# Nanobody substitutions against a phage tail assembly chaperone

The target is the phage tail assembly chaperone protein (TAC) from the Terrabacteria group.

Target sequence: MINDIRPKTITINLDRERHLKFDLNAFAELEEIYGDFETAMNEMTKGSIKAVRAILWAGLVHEDDSLTIKQVGSMTDMSNISYVVETISKAISEAMPKVDEKNA

Starting nanobody, numbered sequentially along the chain: QVQLVESGGGLVQAGGSLRLSCAASGRTPSIFMMGWFRQAQGKEREFVATISLFLGPTYYTNSVKGRFTISRDDATNTVYLQMNSLKPEDTAIYYCAAANYVDSDRAHDEDFYEYWGQGTQVTVSS

All structures and binding effects described here are computed predictions, not experimental measurements.

## P29T, F32T and S104R

The first candidate combines P29T and F32T in CDR1 with S104R in CDR3. It is predicted to bind far worse than the starting nanobody and has no reliable placement on the target. In the starting design, P29 rests against target E38, F32 covers target M44, T45 and S89, and S104 only grazes target E86. Losing the broad F32 ring is a plausible cause, but the three effects cannot be separated. The starting design remains the template, the best so far and the basis for the next candidate.

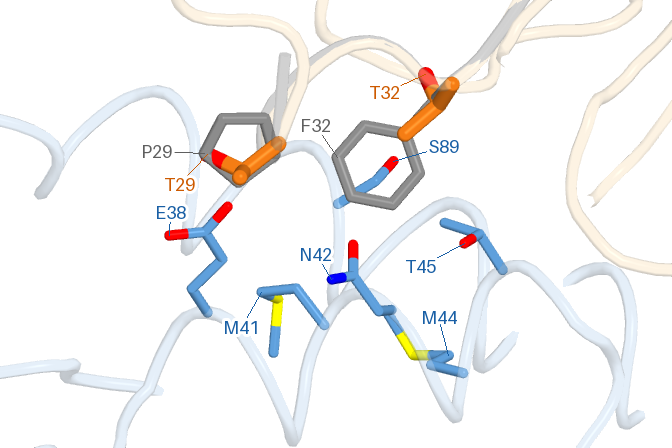
P29T and F32T laid onto the earlier pose near target E38, M44, T45 and S89, with old side chains gray, new ones orange and target residues blue. Here and below, any dashes link polar atoms that lie close in one sampled model; the discussion ignores those that don't recur across predictions.

## F54E

F54E, alone in CDR2, is predicted to weaken binding greatly, leaving no credible bound arrangement. The template's F54 lies in a nonpolar patch formed by target M44, G47, V52, I81 and V85. Glutamate would probably have to shed water there without finding a countercharge, while also giving up the ring's packing. Phenylalanine stays.

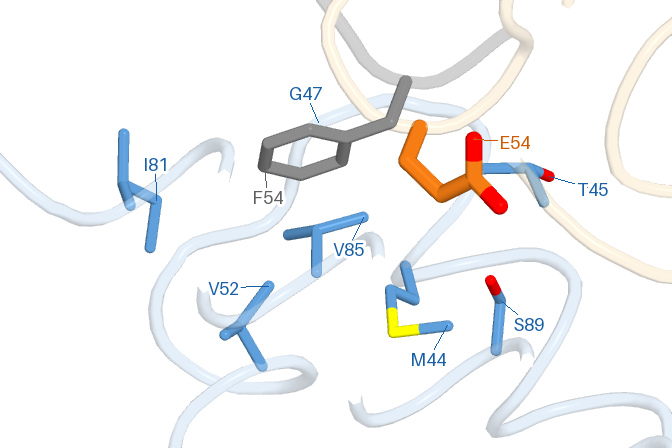
F54E among target M44, G47, V52, I81 and V85.

## P29S and L53F

With P29S and L53F, the modelled interaction gets stronger. S29 keeps proline's contact with target E38 and adds a hydrogen bond that proline cannot donate. In CDR2, F53 settles against target T45, which leucine hardly reaches, and the binder's F32 gains a contact with target M41. Either substitution could supply the benefit, and both enter the template.

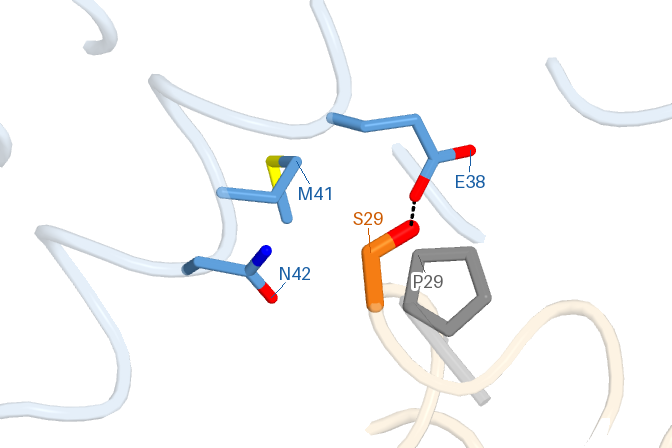
P29S beside target E38, M41 and N42.

## S29I and D103P

The candidate carrying S29I and D103P scores far below the template and cannot be positioned with confidence. Isoleucine lacks the hydroxyl that bonds to target E38. In CDR3, proline removes the salt bridge from D103 to target K90 and restricts the loop's backbone. Either polar loss could matter, and neither substitution is kept.

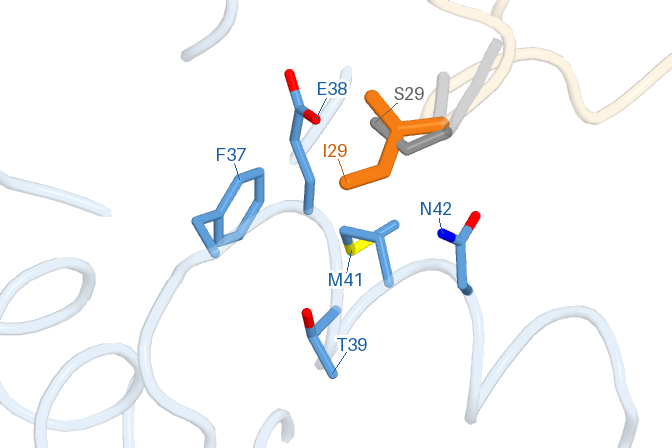
S29I near target F37, E38, M41 and N42.

## D103Y

On its own, D103Y makes the modelled interaction much weaker, and no dependable pose emerges. D103 sits close to the like charge of target E86 but pairs with target K90. Removing the acid might ease that repulsion, yet the lost pairing, the added bulk or a change in loop shape appears to cost much more. The template keeps D103.

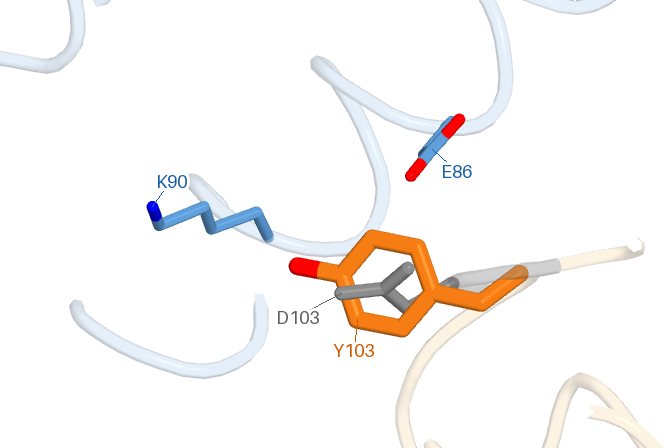
D103Y with target E86 and K90.

## F53K, F54Y and Y115M

Together, F53K, F54Y and Y115M are predicted to weaken binding. K53 still lies against target T45. Y54 keeps most of the nonpolar patch but trades target I81 for T45, while the binder's F32 loses its contact with T45 and framework R72 loses its hydrogen bond to that residue's backbone. Position 115 makes no lasting contact in either form. Added polarity in CDR2 may disturb the fit around this patch, and the template is unchanged.

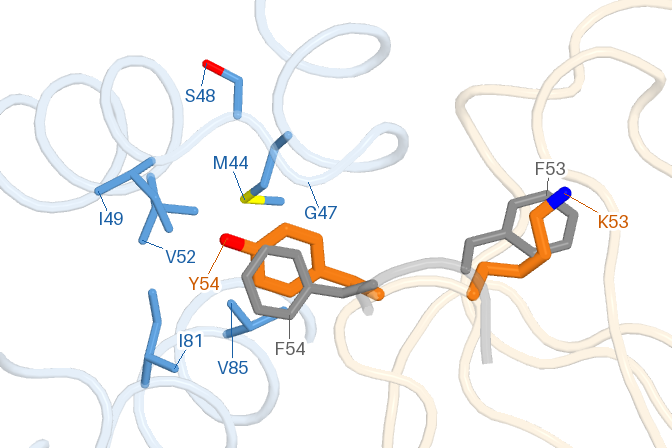
F54Y and F53K near target M44, G47, V52, I81 and V85.

## F53L, Y101E and D103T

A candidate with F53L, Y101E and D103T is predicted to bind far worse, with no trustworthy placement. It gives up the F53 ring on target T45, the Y101 ring across target S89, K90 and S93, and the D103 charge beside K90. The D103Y result makes position 103 a suspect, although all three may contribute. None is retained.

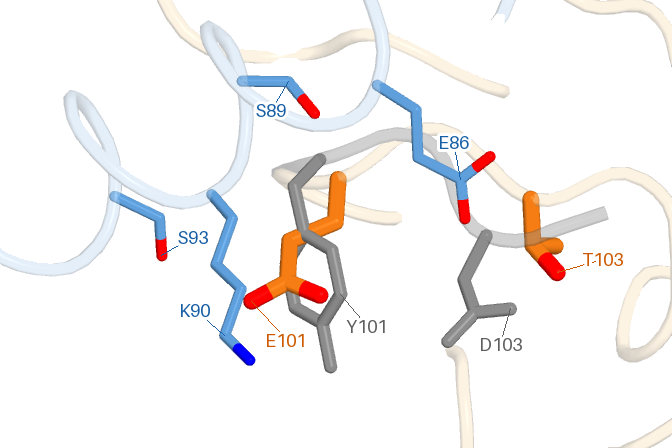
Y101E and D103T by target E86, S89, K90 and S93.

## S29Y and I31L

S29Y with I31L leaves predicted binding about the same. Y29 loses serine's hydrogen bond but spreads over target F37, E38 and M41, while L31, like isoleucine, only brushes target T45. New packing may offset the lost bond, which suggests that this edge of CDR1 has room for a ring. The template keeps S29 and I31.

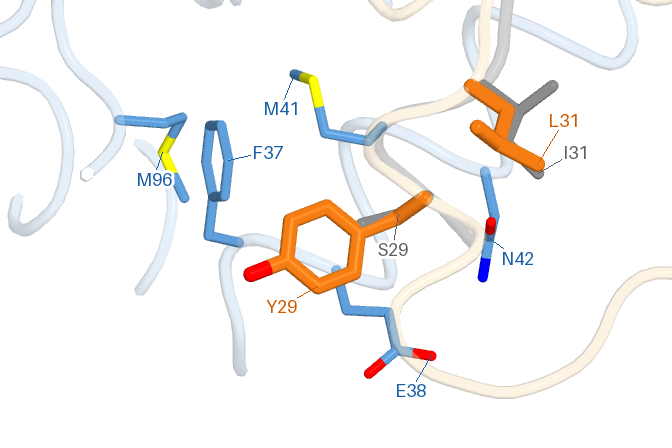
S29Y and I31L with target F37, E38 and M41.

## F32M, N100R and V102P

Combining F32M, N100R and V102P greatly weakens the modelled interaction and leaves the pose unresolved. In the template, F32 touches target M41, M44, T45 and S89, and N100 skims target S89 and S93. V102 leans on target E86 and hydrogen bonds through its backbone to S89. Proline, with its constrained ring and missing amide hydrogen, could disrupt that geometry, though its effect is not isolated. The candidate is set aside.

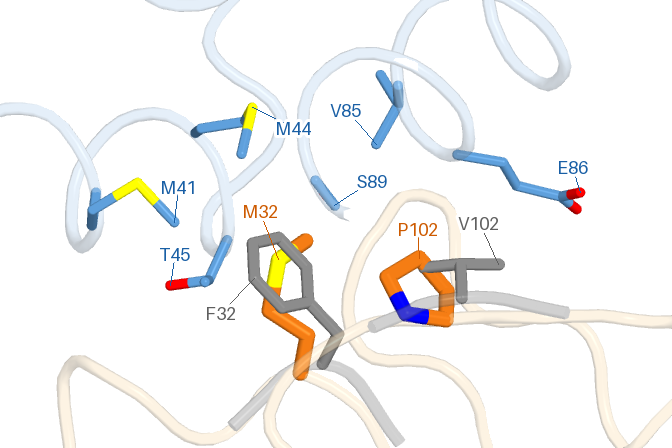
F32M and V102P near target M41, M44, T45, E86 and S89.

## V102A

The single substitution V102A is predicted to strengthen binding. Alanine preserves both the contact with target E86 and the backbone hydrogen bond to target S89, so the contacts do not explain the gain. A small, unbranched side chain may let the main chain sit more comfortably against the target helix. A102 joins the template.

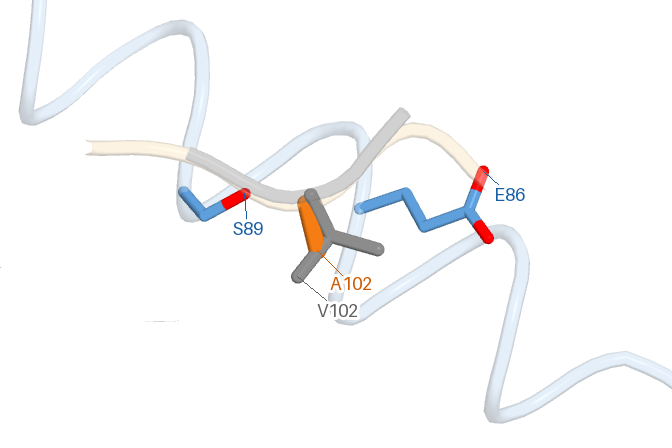
V102A beside target E86 and S89.

## F54L and Y101T

With F54L and Y101T, the candidate scores below the template. L54 reaches target M44, T45 and V85 but loses G47, V52 and I81, and T101 retains only target K90 of tyrosine's partners. The pose shifts, bringing binder L55 onto target I81 and drawing binder F32 off target M41. The smaller side chains seem unable to cover the surface that the two rings occupy, and both rings stay.

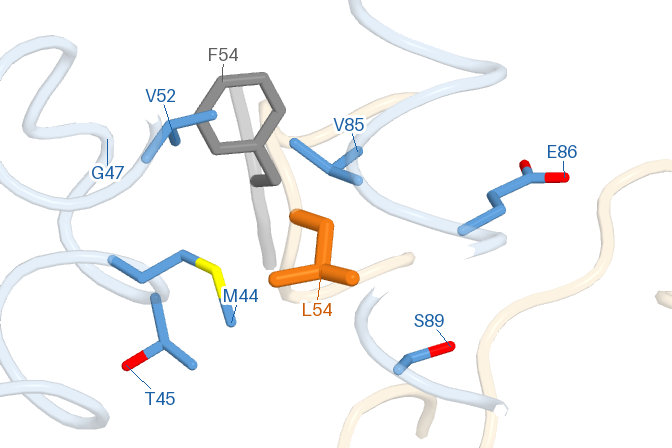
F54L with target M44, T45, G47, V52 and V85.

## S30F, F32M and P57T

S30F, F32M and P57T together score above the template. Whereas S30 has no steady partner, F30 lies against target F37, E38, M41, I92 and M96, a largely hydrophobic surface well suited to a ring. M32 keeps target M44 and S89 but gives up M41 and T45, and binder S29 gains a hydrogen bond to target N42. Position 57 stays clear of the interface. The new F30 packing is the likeliest source of the gain, though it is not tested alone. All three substitutions are carried forward.

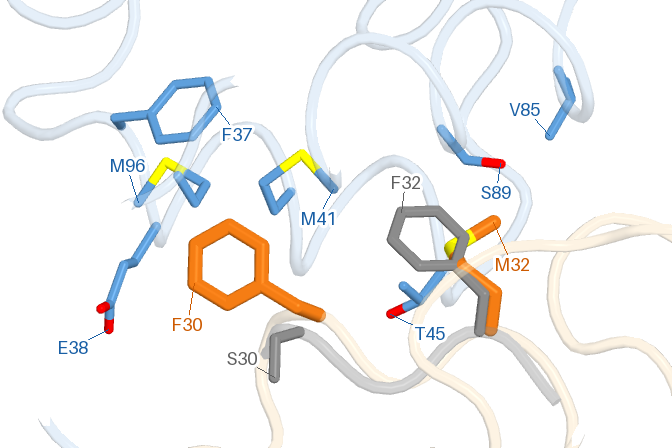
F32M and S30F among target F37, E38, M41, S89 and M96.

## S52L and A102V

The pair S52L and A102V is predicted to bind worse. Binder position 52 has no stable contact before or after. V102 keeps alanine's interactions and adds target V85, and binder D74 meets target K46, but S29 loses its bond to target N42. Extra contacts therefore need not mean a better fit. The result agrees with the earlier preference for alanine, although S52L may share the cost, and neither substitution is adopted.

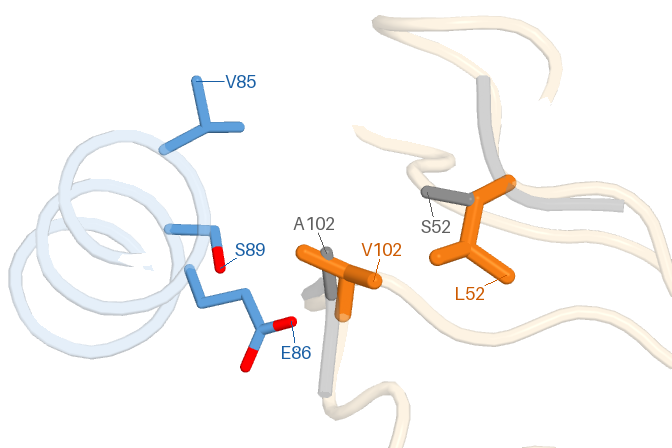
A102V and S52L with target V85, E86 and S89.

## N100R and D109E

The modelled interaction gets weaker with N100R and D109E, both in CDR3. Unlike the loosely touching asparagine, R100 hydrogen bonds to the backbones of target S93 and M96 and rests on S93 and K98. Position 109 remains without a steady partner. These contacts do not account for the decline, though immobilizing a long cation beside a lysine might carry a cost. The template stands.

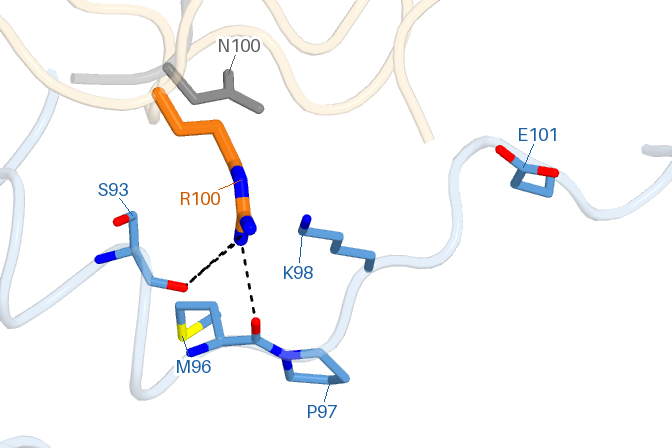
N100R near target S93, M96, P97 and K98.

## R27S, S29A and D103M

Introducing R27S, S29A and D103M is predicted to weaken binding sharply. R27, salt-bridged to target E38 in the starting design, now only grazes target E38 and P97, and serine loses even that. A29 still touches E38 but cannot make serine's bond to target N42. M103 scarcely meets target E86. Several polar groups disappear at once, including the already sensitive D103, so the cause is uncertain. Nothing is carried forward.

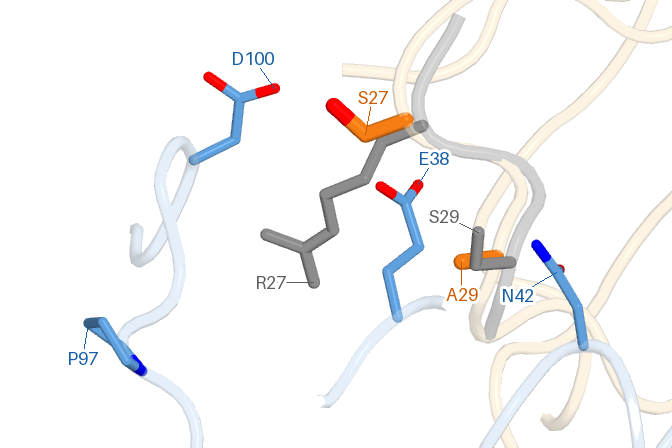
S29A and R27S with target E38, N42 and P97.

## M32P, L55G and Y101R

The candidate bearing M32P, L55G and Y101R scores far below the template and lacks a convincing bound pose. It replaces the methionine on target M44 and S89, a leucine lightly touching target I81 and S82, and the ring on target S89, K90 and S93. Proline and glycine may reshape their loops, and arginine may repel K90. The template is retained.

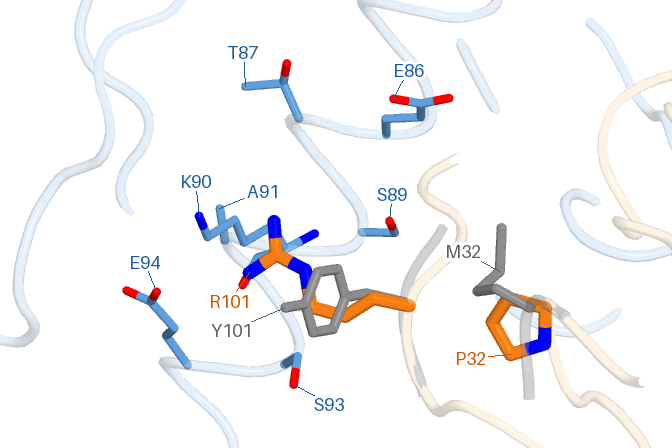
Y101R and M32P laid onto the earlier pose near target S89, K90 and S93.

## D103K

D103K alone is predicted to bind far worse. In this template, D103 lies near target E86 and no longer shows the salt bridge to target K90, so a positive charge might seem attractive. Yet K103 makes only glancing contact with E86, and the contacts leave the large loss unexplained. Aspartate may support the shape of CDR3 or suit the wider electrostatics around K90, either of which would fit its other replacements. D103 stays.

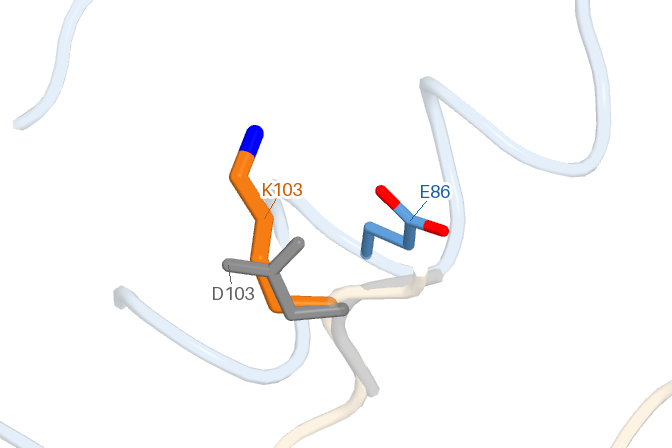
D103K beside target E86.

## N100R, Y101V and E114D

With N100R, Y101V and E114D, the candidate scores about level with the template. V101 keeps target K90 but loses S89 and S93, and binder S29 loses its bond to target N42. Meanwhile, R100 hydrogen bonds to the backbone of target P97 and joins binder D114 and Y115 against target V99. These new contacts may balance the losses, and the template does not change.

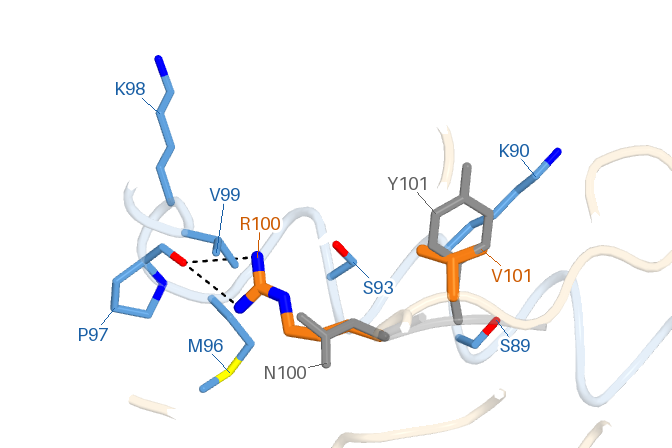
N100R and Y101V with target S89, K90, S93, P97 and V99.

## N100R and E114D

N100R and E114D, with Y101 left in place, make little difference to predicted binding. R100 bonds to the backbones of target S93 and M96, and D114 forms a salt bridge with target K98 that E114 lacks, while the bond from S29 to target N42 is again lost. Comparison with the preceding candidate suggests that the Y101 ring is dispensable in this background. Neither substitution is kept.

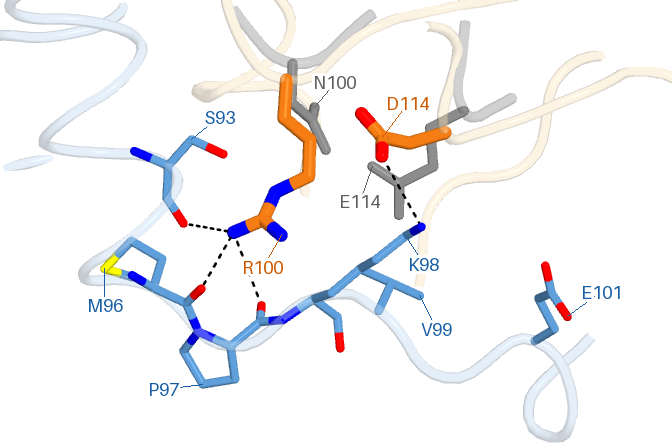
N100R and E114D near target S93, M96 and K98.

## The resulting design

The best design overall carries P29S, S30F, F32M, L53F, P57T and V102A. It is predicted to bind far better than the starting nanobody, with moderate confidence in the modelled interface.

Final sequence: QVQLVESGGGLVQAGGSLRLSCAASGRTSFIMMMGWFRQAQGKEREFVATISFFLGTTYYTNSVKGRFTISRDDATNTVYLQMNSLKPEDTAIYYCAAANYADSDRAHDEDFYEYWGQGTQVTVSS

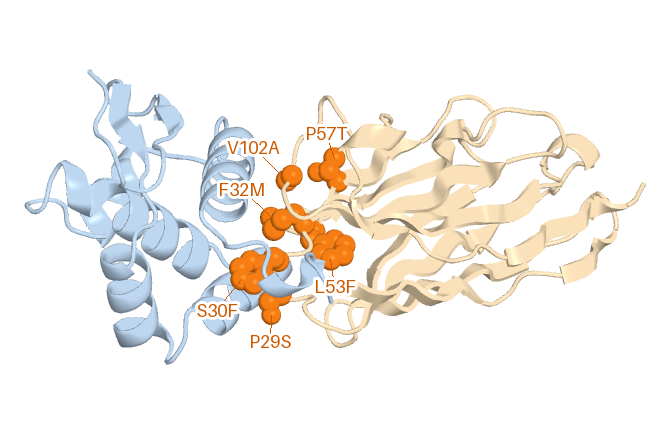
The whole final complex, with the target pale blue, the binder pale orange and side chains that differ from the start as orange spheres.

## What this target wants from a binder

The predictions favor aromatic rings on two largely nonpolar patches: binder F54 on target M44, G47, V52, I81 and V85, and binder F30 on target F37, M41, I92 and M96. Nearby, M32 covers target M44 and S89, F53 rests on target T45, and R72 bonds to that threonine's backbone. S29 offers a small hydrogen-bonding side chain beside target E38 and N42.

In CDR3, they favor alanine at 102, with its backbone bonded to target S89, and aspartate at 103, despite the neighboring target E86. S104 hydrogen bonds to E86. Y101 spans target S89, K90 and S93, although valine is tolerated there alongside R100 and D114.

The clearest things to avoid are an acid at binder position 54 and replacement of D103. Smaller or more polar residues at 54 and prolines at 32 or 102 also fare poorly, though only tested in combination. Reaching toward target P97, K98 and V99 with R100 adds contacts but brings no predicted gain in any combination tried.